# Side-chain substitutions in a minibinder against a Moorella protein

The target is a putative gamma-glutamylcyclotransferase from Moorella. Its binding site consists mostly of loops, with contributions from helices and strands, and mixes aromatic and charged side chains.

Target sequence: MLKQEKIPIFVYGTLMSIHSNRMRSLGGDGPYLGVLHGYAIYQVAYDFPGIVPEPGGKVMGEVFYIPQQAFASLDRYEGVPDLYRREEAEVEMARGGTVRAQVYVWNGGPEGRKIPFSEQPWRPKV

Starting binder, a helical protein of 90 residues: GISEEEFERRLAKLVKSLVHIARNPKYDDRFEQVLELFKKYGMEEELREFKANISGMSDDEALDKAEELLRAVIARGATFEELEKAFSPQ

Co-folded model of the target and the binder:
Amino acid sequence: MLKQEKIPIFVYGTLMSIHSNRMRSLGGDGPYLGVLHGYAIYQVAYDFPGIVPEPGGKVMGEVFYIPQQAFASLDRYEGVPDLYRREEAEVEMARGGTVRAQVYVWNGGPEGRKIPFSEQPWRPKV
Amino acid sequence: GISEEEFERRLAKLVKSLVHIARNPKYDDRFEQVLELFKKYGMEEELREFKANISGMSDDEALDKAEELLRAVIARGATFEELEKAFSPQ
Repeated sequence: MLKQEKIPIFVYGTLMSIHSNRMRSLGGDGPYLGVLHGYAIYQVAYDFPGIVPEPGGKVMGEVFYIPQQAFASLDRYEGVPDLYRREEAEVEMARGGTVRAQVYVWNGGPEGRKIPFSEQPWRPKV
Repeated sequence: GISEEEFERRLAKLVKSLVHIARNPKYDDRFEQVLELFKKYGMEEELREFKANISGMSDDEALDKAEELLRAVIARGATFEELEKAFSPQ
């Protein structure tokens, strides 16, 4: 049997290693620090953020490599398609190079407070 | 009112938040705010049971139950404005 391929995903909110064990619980390898360009991050809800395309924007986060079958449960957890859509984007890795990773992008457009890069990585308000 | 699309979006946000605050003890004060609203609509026991059981639930089970509870409290008269306020930090 061929090994299950692991797929890169970029996380910037509640799924980051500092907030959750979920990526590792799904069999993920990581975290690997990175920056996503061309998006801005917003406090779209009190307890989670969302990103939208924005020229010149930056989002600090983490890449994990997770099994392909994990995306069905993550899509459910992220409320696809009502809340987020999943798409590919290029992530600049802190260790060098770029990775094309899956990312959850907010479907609602900009709403809530924009979080400047100087205040990232995102932290929840408790 | 609001469109079906807007209804489902606002509901989906609350569902995700309810699971999130029920699972994480750092949000216990926030959970108590939501519980007070559920109590107003006669659903205190249902929400306490959800909190007590969520550690044994899969994500799908937790999301399904949270949606059931939120649809039920809305059916009893809770508004999105009340719910969204109850989920806000103090």

Binder helix 1 runs past target Asp82, Leu83, Phe48 and Asp47, while helix 4 faces target Arg22 and Arg76. All structures and effects on binding are computed estimates, and none has been measured. Each design makes one substitution in the baseline, the best design so far.

## Design 1: H20M

Binder His20, in helix 1, rests against target Thr14 and Asp47 and hydrogen-bonds to the latter. H20M is predicted to leave binding essentially unchanged, so the baseline stays. Methionine keeps the packing without the hydrogen bonds, and a new salt bridge from binder Arg30 to target Asp47 may compensate.

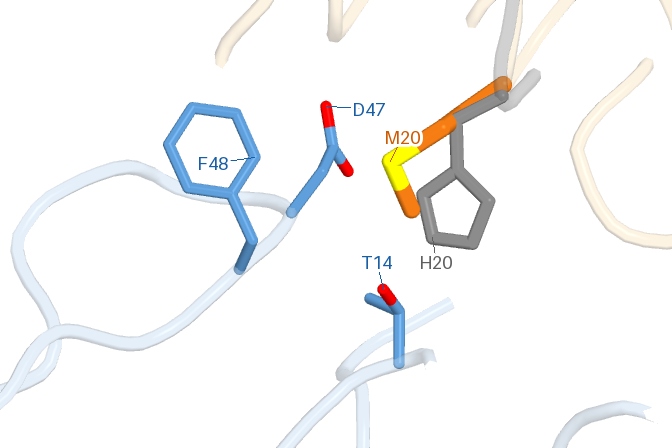
H20M is shown with the old side chain in gray, the new one in orange, and target Thr14, Asp47 and Phe48 in blue. In every panel, a dashed line is a polar contact in that particular model; the text follows the consensus of the predictions, so the two can differ.

## Design 2: S17A

Binder Ser17, a helical turn earlier, also hydrogen-bonds to target Asp47. Taken on its own, S17A appears neutral in the model and is not kept. Alanine only grazes target Asp47 and Phe48. The hydroxyl seems dispensable, although salt bridges gained elsewhere could mask its loss.

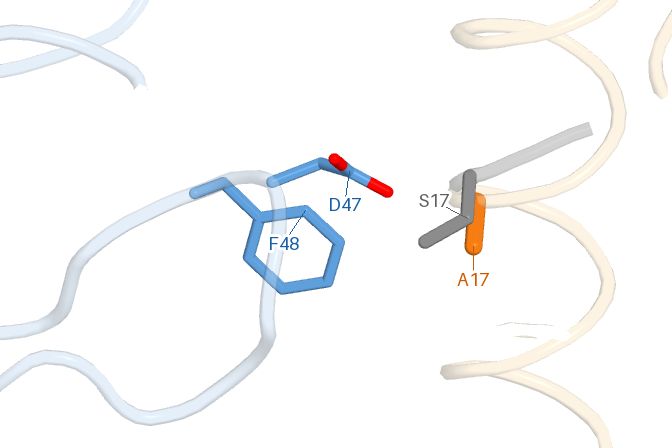
S17A is shown beside target Asp47 and Phe48.

## Design 3: S17N

Asparagine now replaces the serine bonded to target Asp47. Swapped into the baseline, S17N impairs predicted binding. The hydrogen bond survives, but binder His20 loses its packing against target Thr14 and a hydrogen bond to Asp47. The larger side chain may disturb its neighbor.

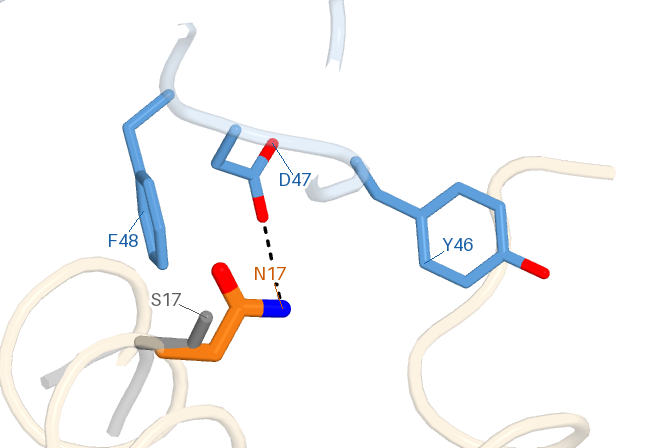
S17N is shown with target Tyr46, Asp47 and Phe48.

## Design 4: D59K

Binder Asp59, in helix 4, forms a salt bridge with target Arg22. D59K greatly weakens predicted binding. Lysine lays a positive charge against that arginine, and binder Leu63 and Asp64 lose their contacts with target Arg76. Repulsion probably loosens this stretch of the helix.

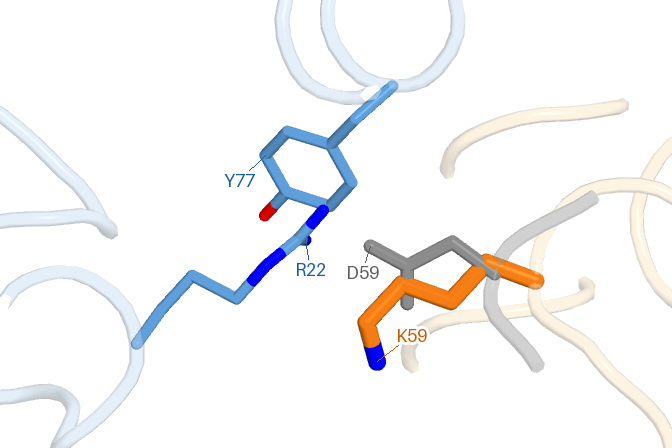
D59K is shown near target Arg22 and Tyr77.

## Design 5: R9N

Binder Arg9, in helix 1, hydrogen-bonds to the backbone of target Asp82. On its own, R9N appears to strongly disfavor binding in the model. Asparagine scarcely reaches target Asp82 and Leu83, and binder His20 and Tyr27 lose contacts with target Asp47. The new side chain is probably too short to span the gap.

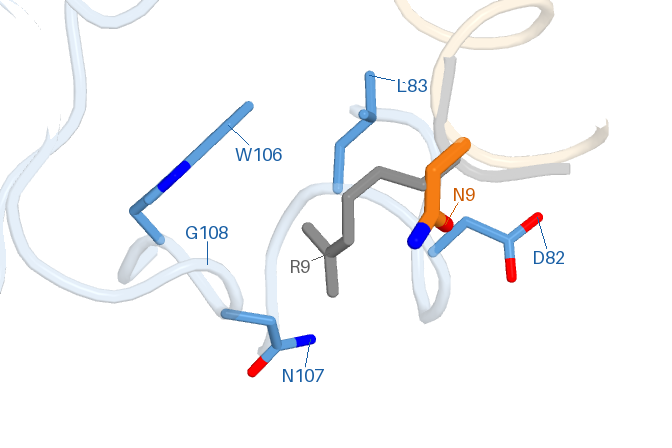
R9N is shown with target Asp82, Leu83 and Trp106.

## Design 6: K13W

Binder Lys13, in helix 1, lies against target Phe48, Leu83 and Trp106, bonds to the Val44 backbone and pairs with Glu111. Placed in the baseline, K13W impairs computed binding. Tryptophan keeps the backbone bond and touches target Ala45 and Phe48, but gives up the salt bridge and the other packing. A rigid ring seems a poor replacement for a flexible chain with a charged tip.

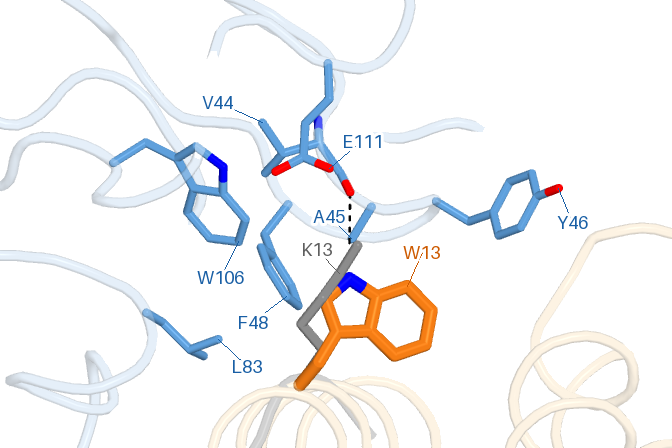
K13W is shown among target Val44, Ala45, Phe48, Leu83, Trp106 and Glu111.

## Design 7: R9S

Serine replaces binder Arg9, the hydrogen-bond donor to the backbone of target Asp82. R9S weakens predicted binding. Serine makes only glancing contact with target Asp82 and Leu83, again suggesting inadequate reach. Length alone does not explain why it costs less than asparagine.

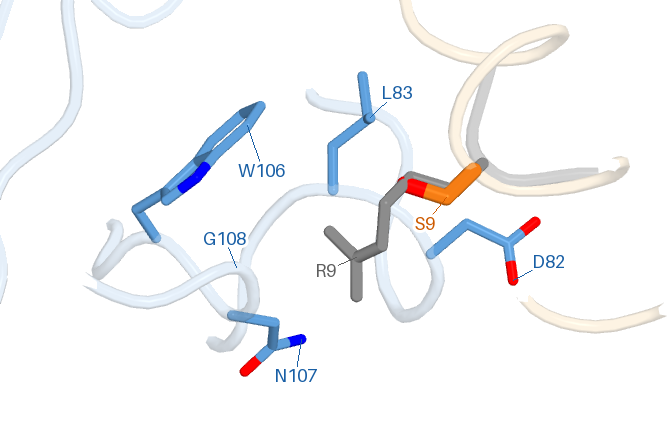
R9S is shown with target Asp82, Leu83 and Trp106.

## Design 8: E8R

Binder Glu8, in helix 1, sits near target Asp82, another negative charge. Taken alone, E8R appears to favor binding in the model, and it enters the baseline. Arginine forms a salt bridge with that aspartate, and binder Asp60 gains one with target Arg76. Turning repulsion into attraction is the likely benefit.

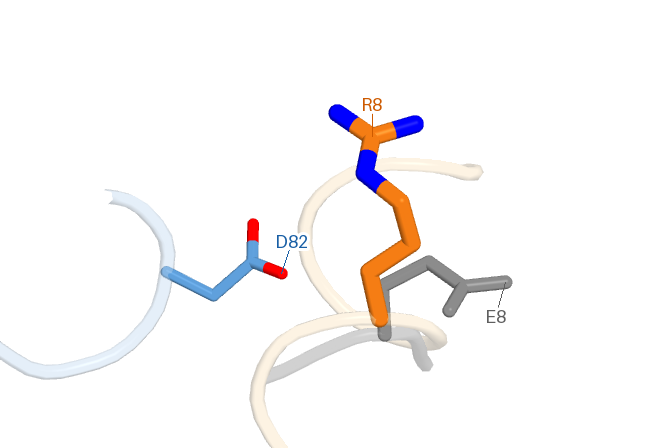
E8R is shown beside target Asp82.

## Design 9: A12E

Binder Ala12, in helix 1, rests on target Leu83. Swapped into the new baseline, A12E impairs predicted binding. Glutamate touches target Gly79 as well as Leu83 but finds no charged partner. Holding a carboxylate against a nonpolar surface probably costs more than the added contact returns.

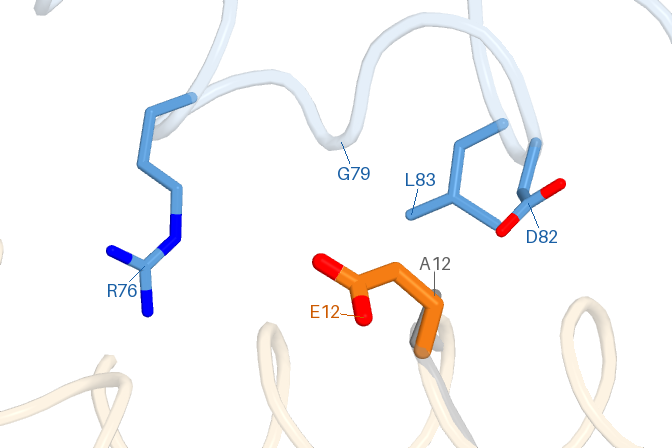
A12E is shown with target Arg76, Gly79, Asp82 and Leu83.

## Design 10: Y27F

Binder Tyr27, in the loop after helix 1, contacts target Asp47 and Val126. Y27F leaves computed binding about the same and is not retained. Phenylalanine lies against target Pro124 and Val126, while binder Arg30 gains a salt bridge to target Asp47. The hydroxyl appears unnecessary here.

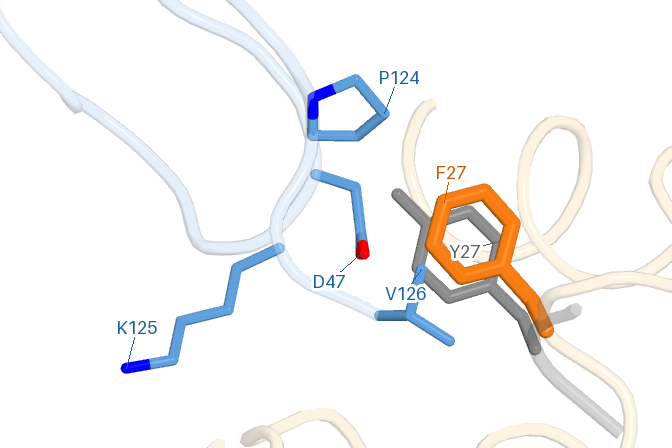
Y27F is shown with target Asp47, Pro124, Lys125 and Val126.

## Design 11: R8W

Binder Arg8 pairs with target Asp82. By itself, R8W appears to disfavor binding in the model. Tryptophan hardly meets the aspartate and cannot form a salt bridge, which suggests that arginine contributes through its charge more than its bulk.

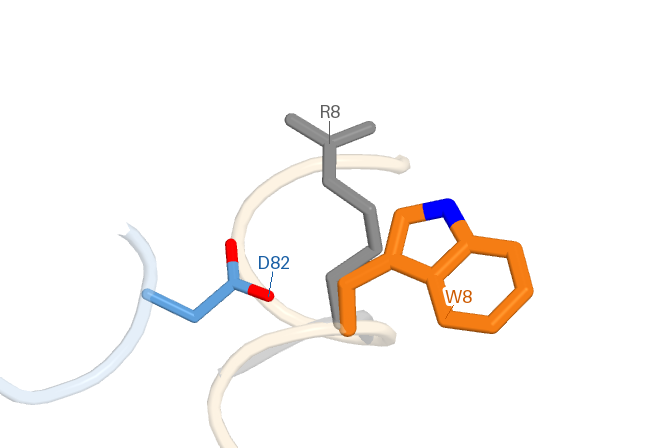
R8W is shown beside target Asp82.

## Design 12: I21F

Binder Ile21, in helix 1, only brushes target Asp47. Introduced into the baseline, I21F greatly boosts predicted binding and is carried forward with E8R. Phenylalanine settles against target Tyr46 and Asp47. Its longer, flat side chain probably covers loop surface that isoleucine cannot reach.

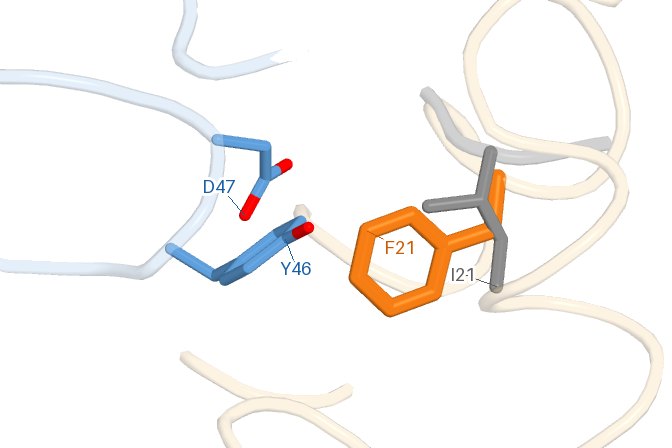
I21F is shown with target Tyr46 and Asp47.

## Design 13: H20F

In this baseline, binder His20 nestles among target Thr14, Asp47, Phe48 and Tyr77, hydrogen-bonding to Asp47 and Tyr77. H20F greatly weakens predicted binding. Phenylalanine finds no stable contact, and binder Phe21 and Tyr27 lose their packing against target Tyr46. Since flexible methionine is tolerated in the starting design, poor fit of the larger ring may matter alongside the lost hydrogen bonds.

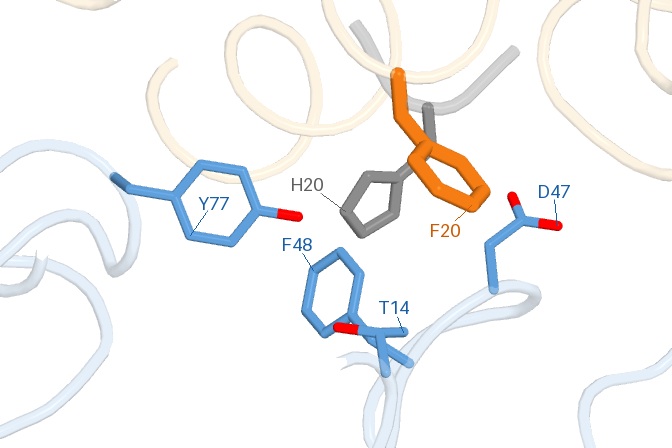
H20F is shown among target Thr14, Asp47, Phe48 and Tyr77.

## Design 14: E81D

Binder Glu81, in helix 5, has no lasting contact with the target. Taken alone, E81D appears neutral in the model, and the baseline stands. Aspartate makes none either, so little effect is expected from a change that also preserves charge.

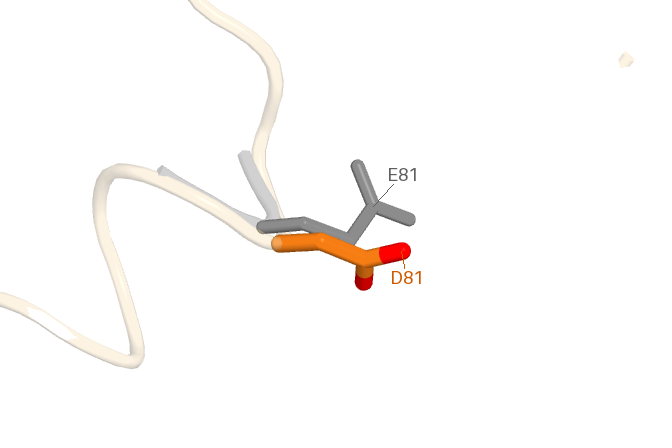
E81D is shown with no target residue close enough to draw.

## Design 15: S17Q

Binder Ser17 still hydrogen-bonds to target Asp47. Swapped into the baseline, S17Q impairs modelled binding. Glutamine keeps that bond and adds packing against target Ala45, Asp47 and Phe48. As with asparagine, the extra atoms may crowd a tight space.

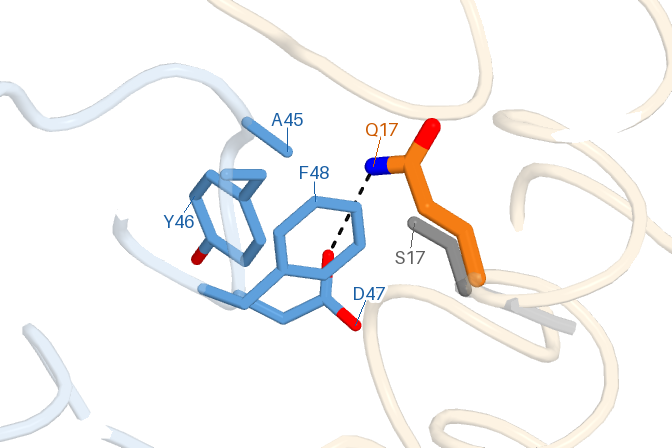
S17Q is shown with target Ala45, Tyr46, Asp47 and Phe48.

## Design 16: R9H

Binder Arg9 now bonds to the backbone of target Asn107. R9H leaves predicted binding about unchanged, so arginine stays. Histidine leans on target Trp106 and hydrogen-bonds to Glu111 and the Asp82 backbone. Unlike asparagine and serine in the starting design, it seems large enough to find replacement contacts.

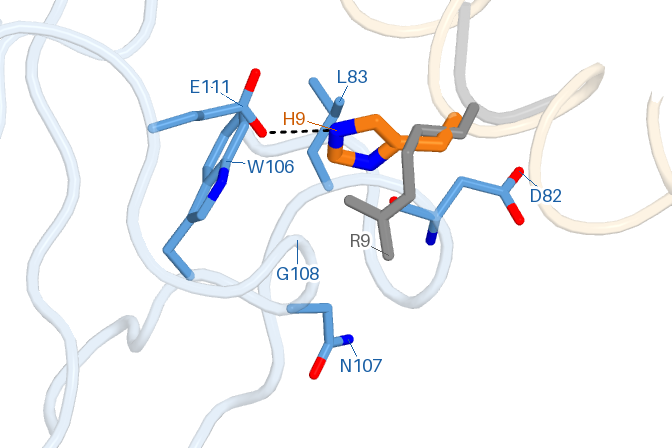
R9H is shown with target Asp82, Trp106, Asn107 and Glu111.

## Design 17: S17Y

Tyrosine takes the place of binder Ser17, the partner of target Asp47. On its own, S17Y appears to strongly disfavor binding in the model. Tyrosine presses against target Ala45 through Phe48 and bonds to the Tyr46 backbone. Given the other variants here, these contacts probably reflect crowding.

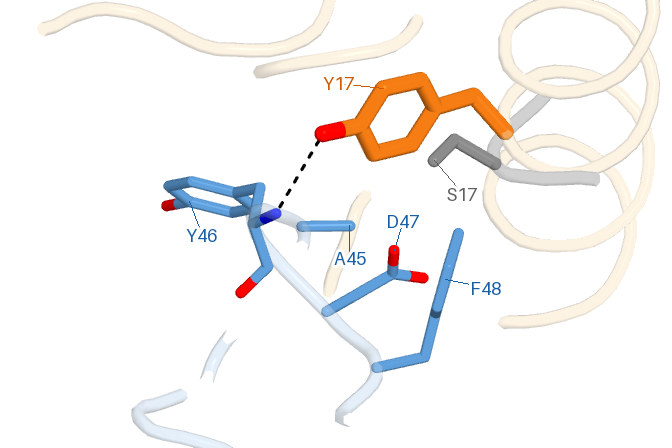
S17Y is shown with target Ala45, Tyr46, Asp47 and Phe48.

## Design 18: H20Q

Binder His20 bridges target Asp47 and Tyr77 and touches Thr14 and Phe48. Placed in the baseline, H20Q impairs predicted binding. Glutamine retains only a hydrogen bond to target Asp47, suggesting that polarity without packing is insufficient.

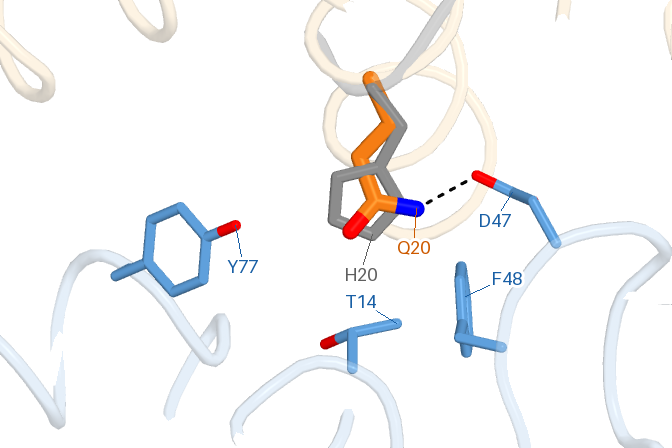
H20Q is shown among target Thr14, Asp47, Phe48 and Tyr77.

## The resulting design and the target's preferences

The best design overall is E8R+I21F, which is predicted to bind far better than the start and has a confidently modelled interface.

Final sequence: GISEEEFRRRLAKLVKSLVHFARNPKYDDRFEQVLELFKKYGMEEELREFKANISGMSDDEALDKAEELLRAVIARGATFEELEKAFSPQ

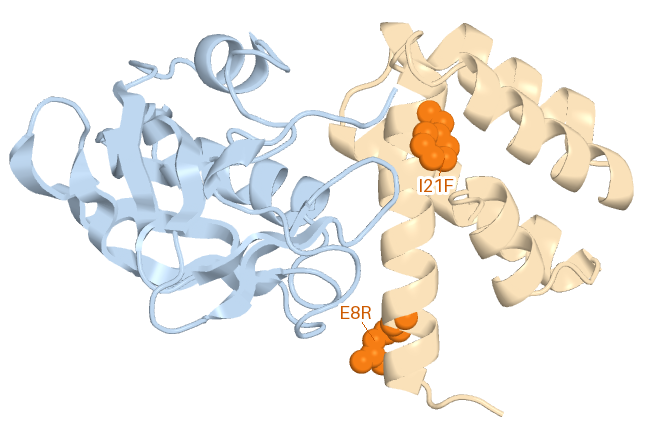
The whole complex is shown with the target in pale blue, the binder in pale orange and the E8R+I21F side chains as orange spheres.

The predictions favor an interface carried by binder helix 1. Position 8 is best served by a positive charge facing target Asp82, and position 21 by an aromatic ring against target Tyr46 and Asp47. Binder Lys13 supplies packing and a salt bridge to target Glu111, while binder His20 combines packing with hydrogen bonds. Position 9 favors a polar side chain with reach, such as arginine or histidine. Binder Lys16 also packs and pairs with target Glu78, although no substitution tests its importance.

On helix 4, the predictions favor a negative charge at binder position 59, opposite target Arg22. They argue against a positive charge there, glutamate in place of binder Ala12, tryptophan at positions 8 or 13, and phenylalanine or glutamine at position 20. Binder position 17 is best kept as small as serine or alanine, because every larger residue tried there lowers predicted binding, even when it adds contacts.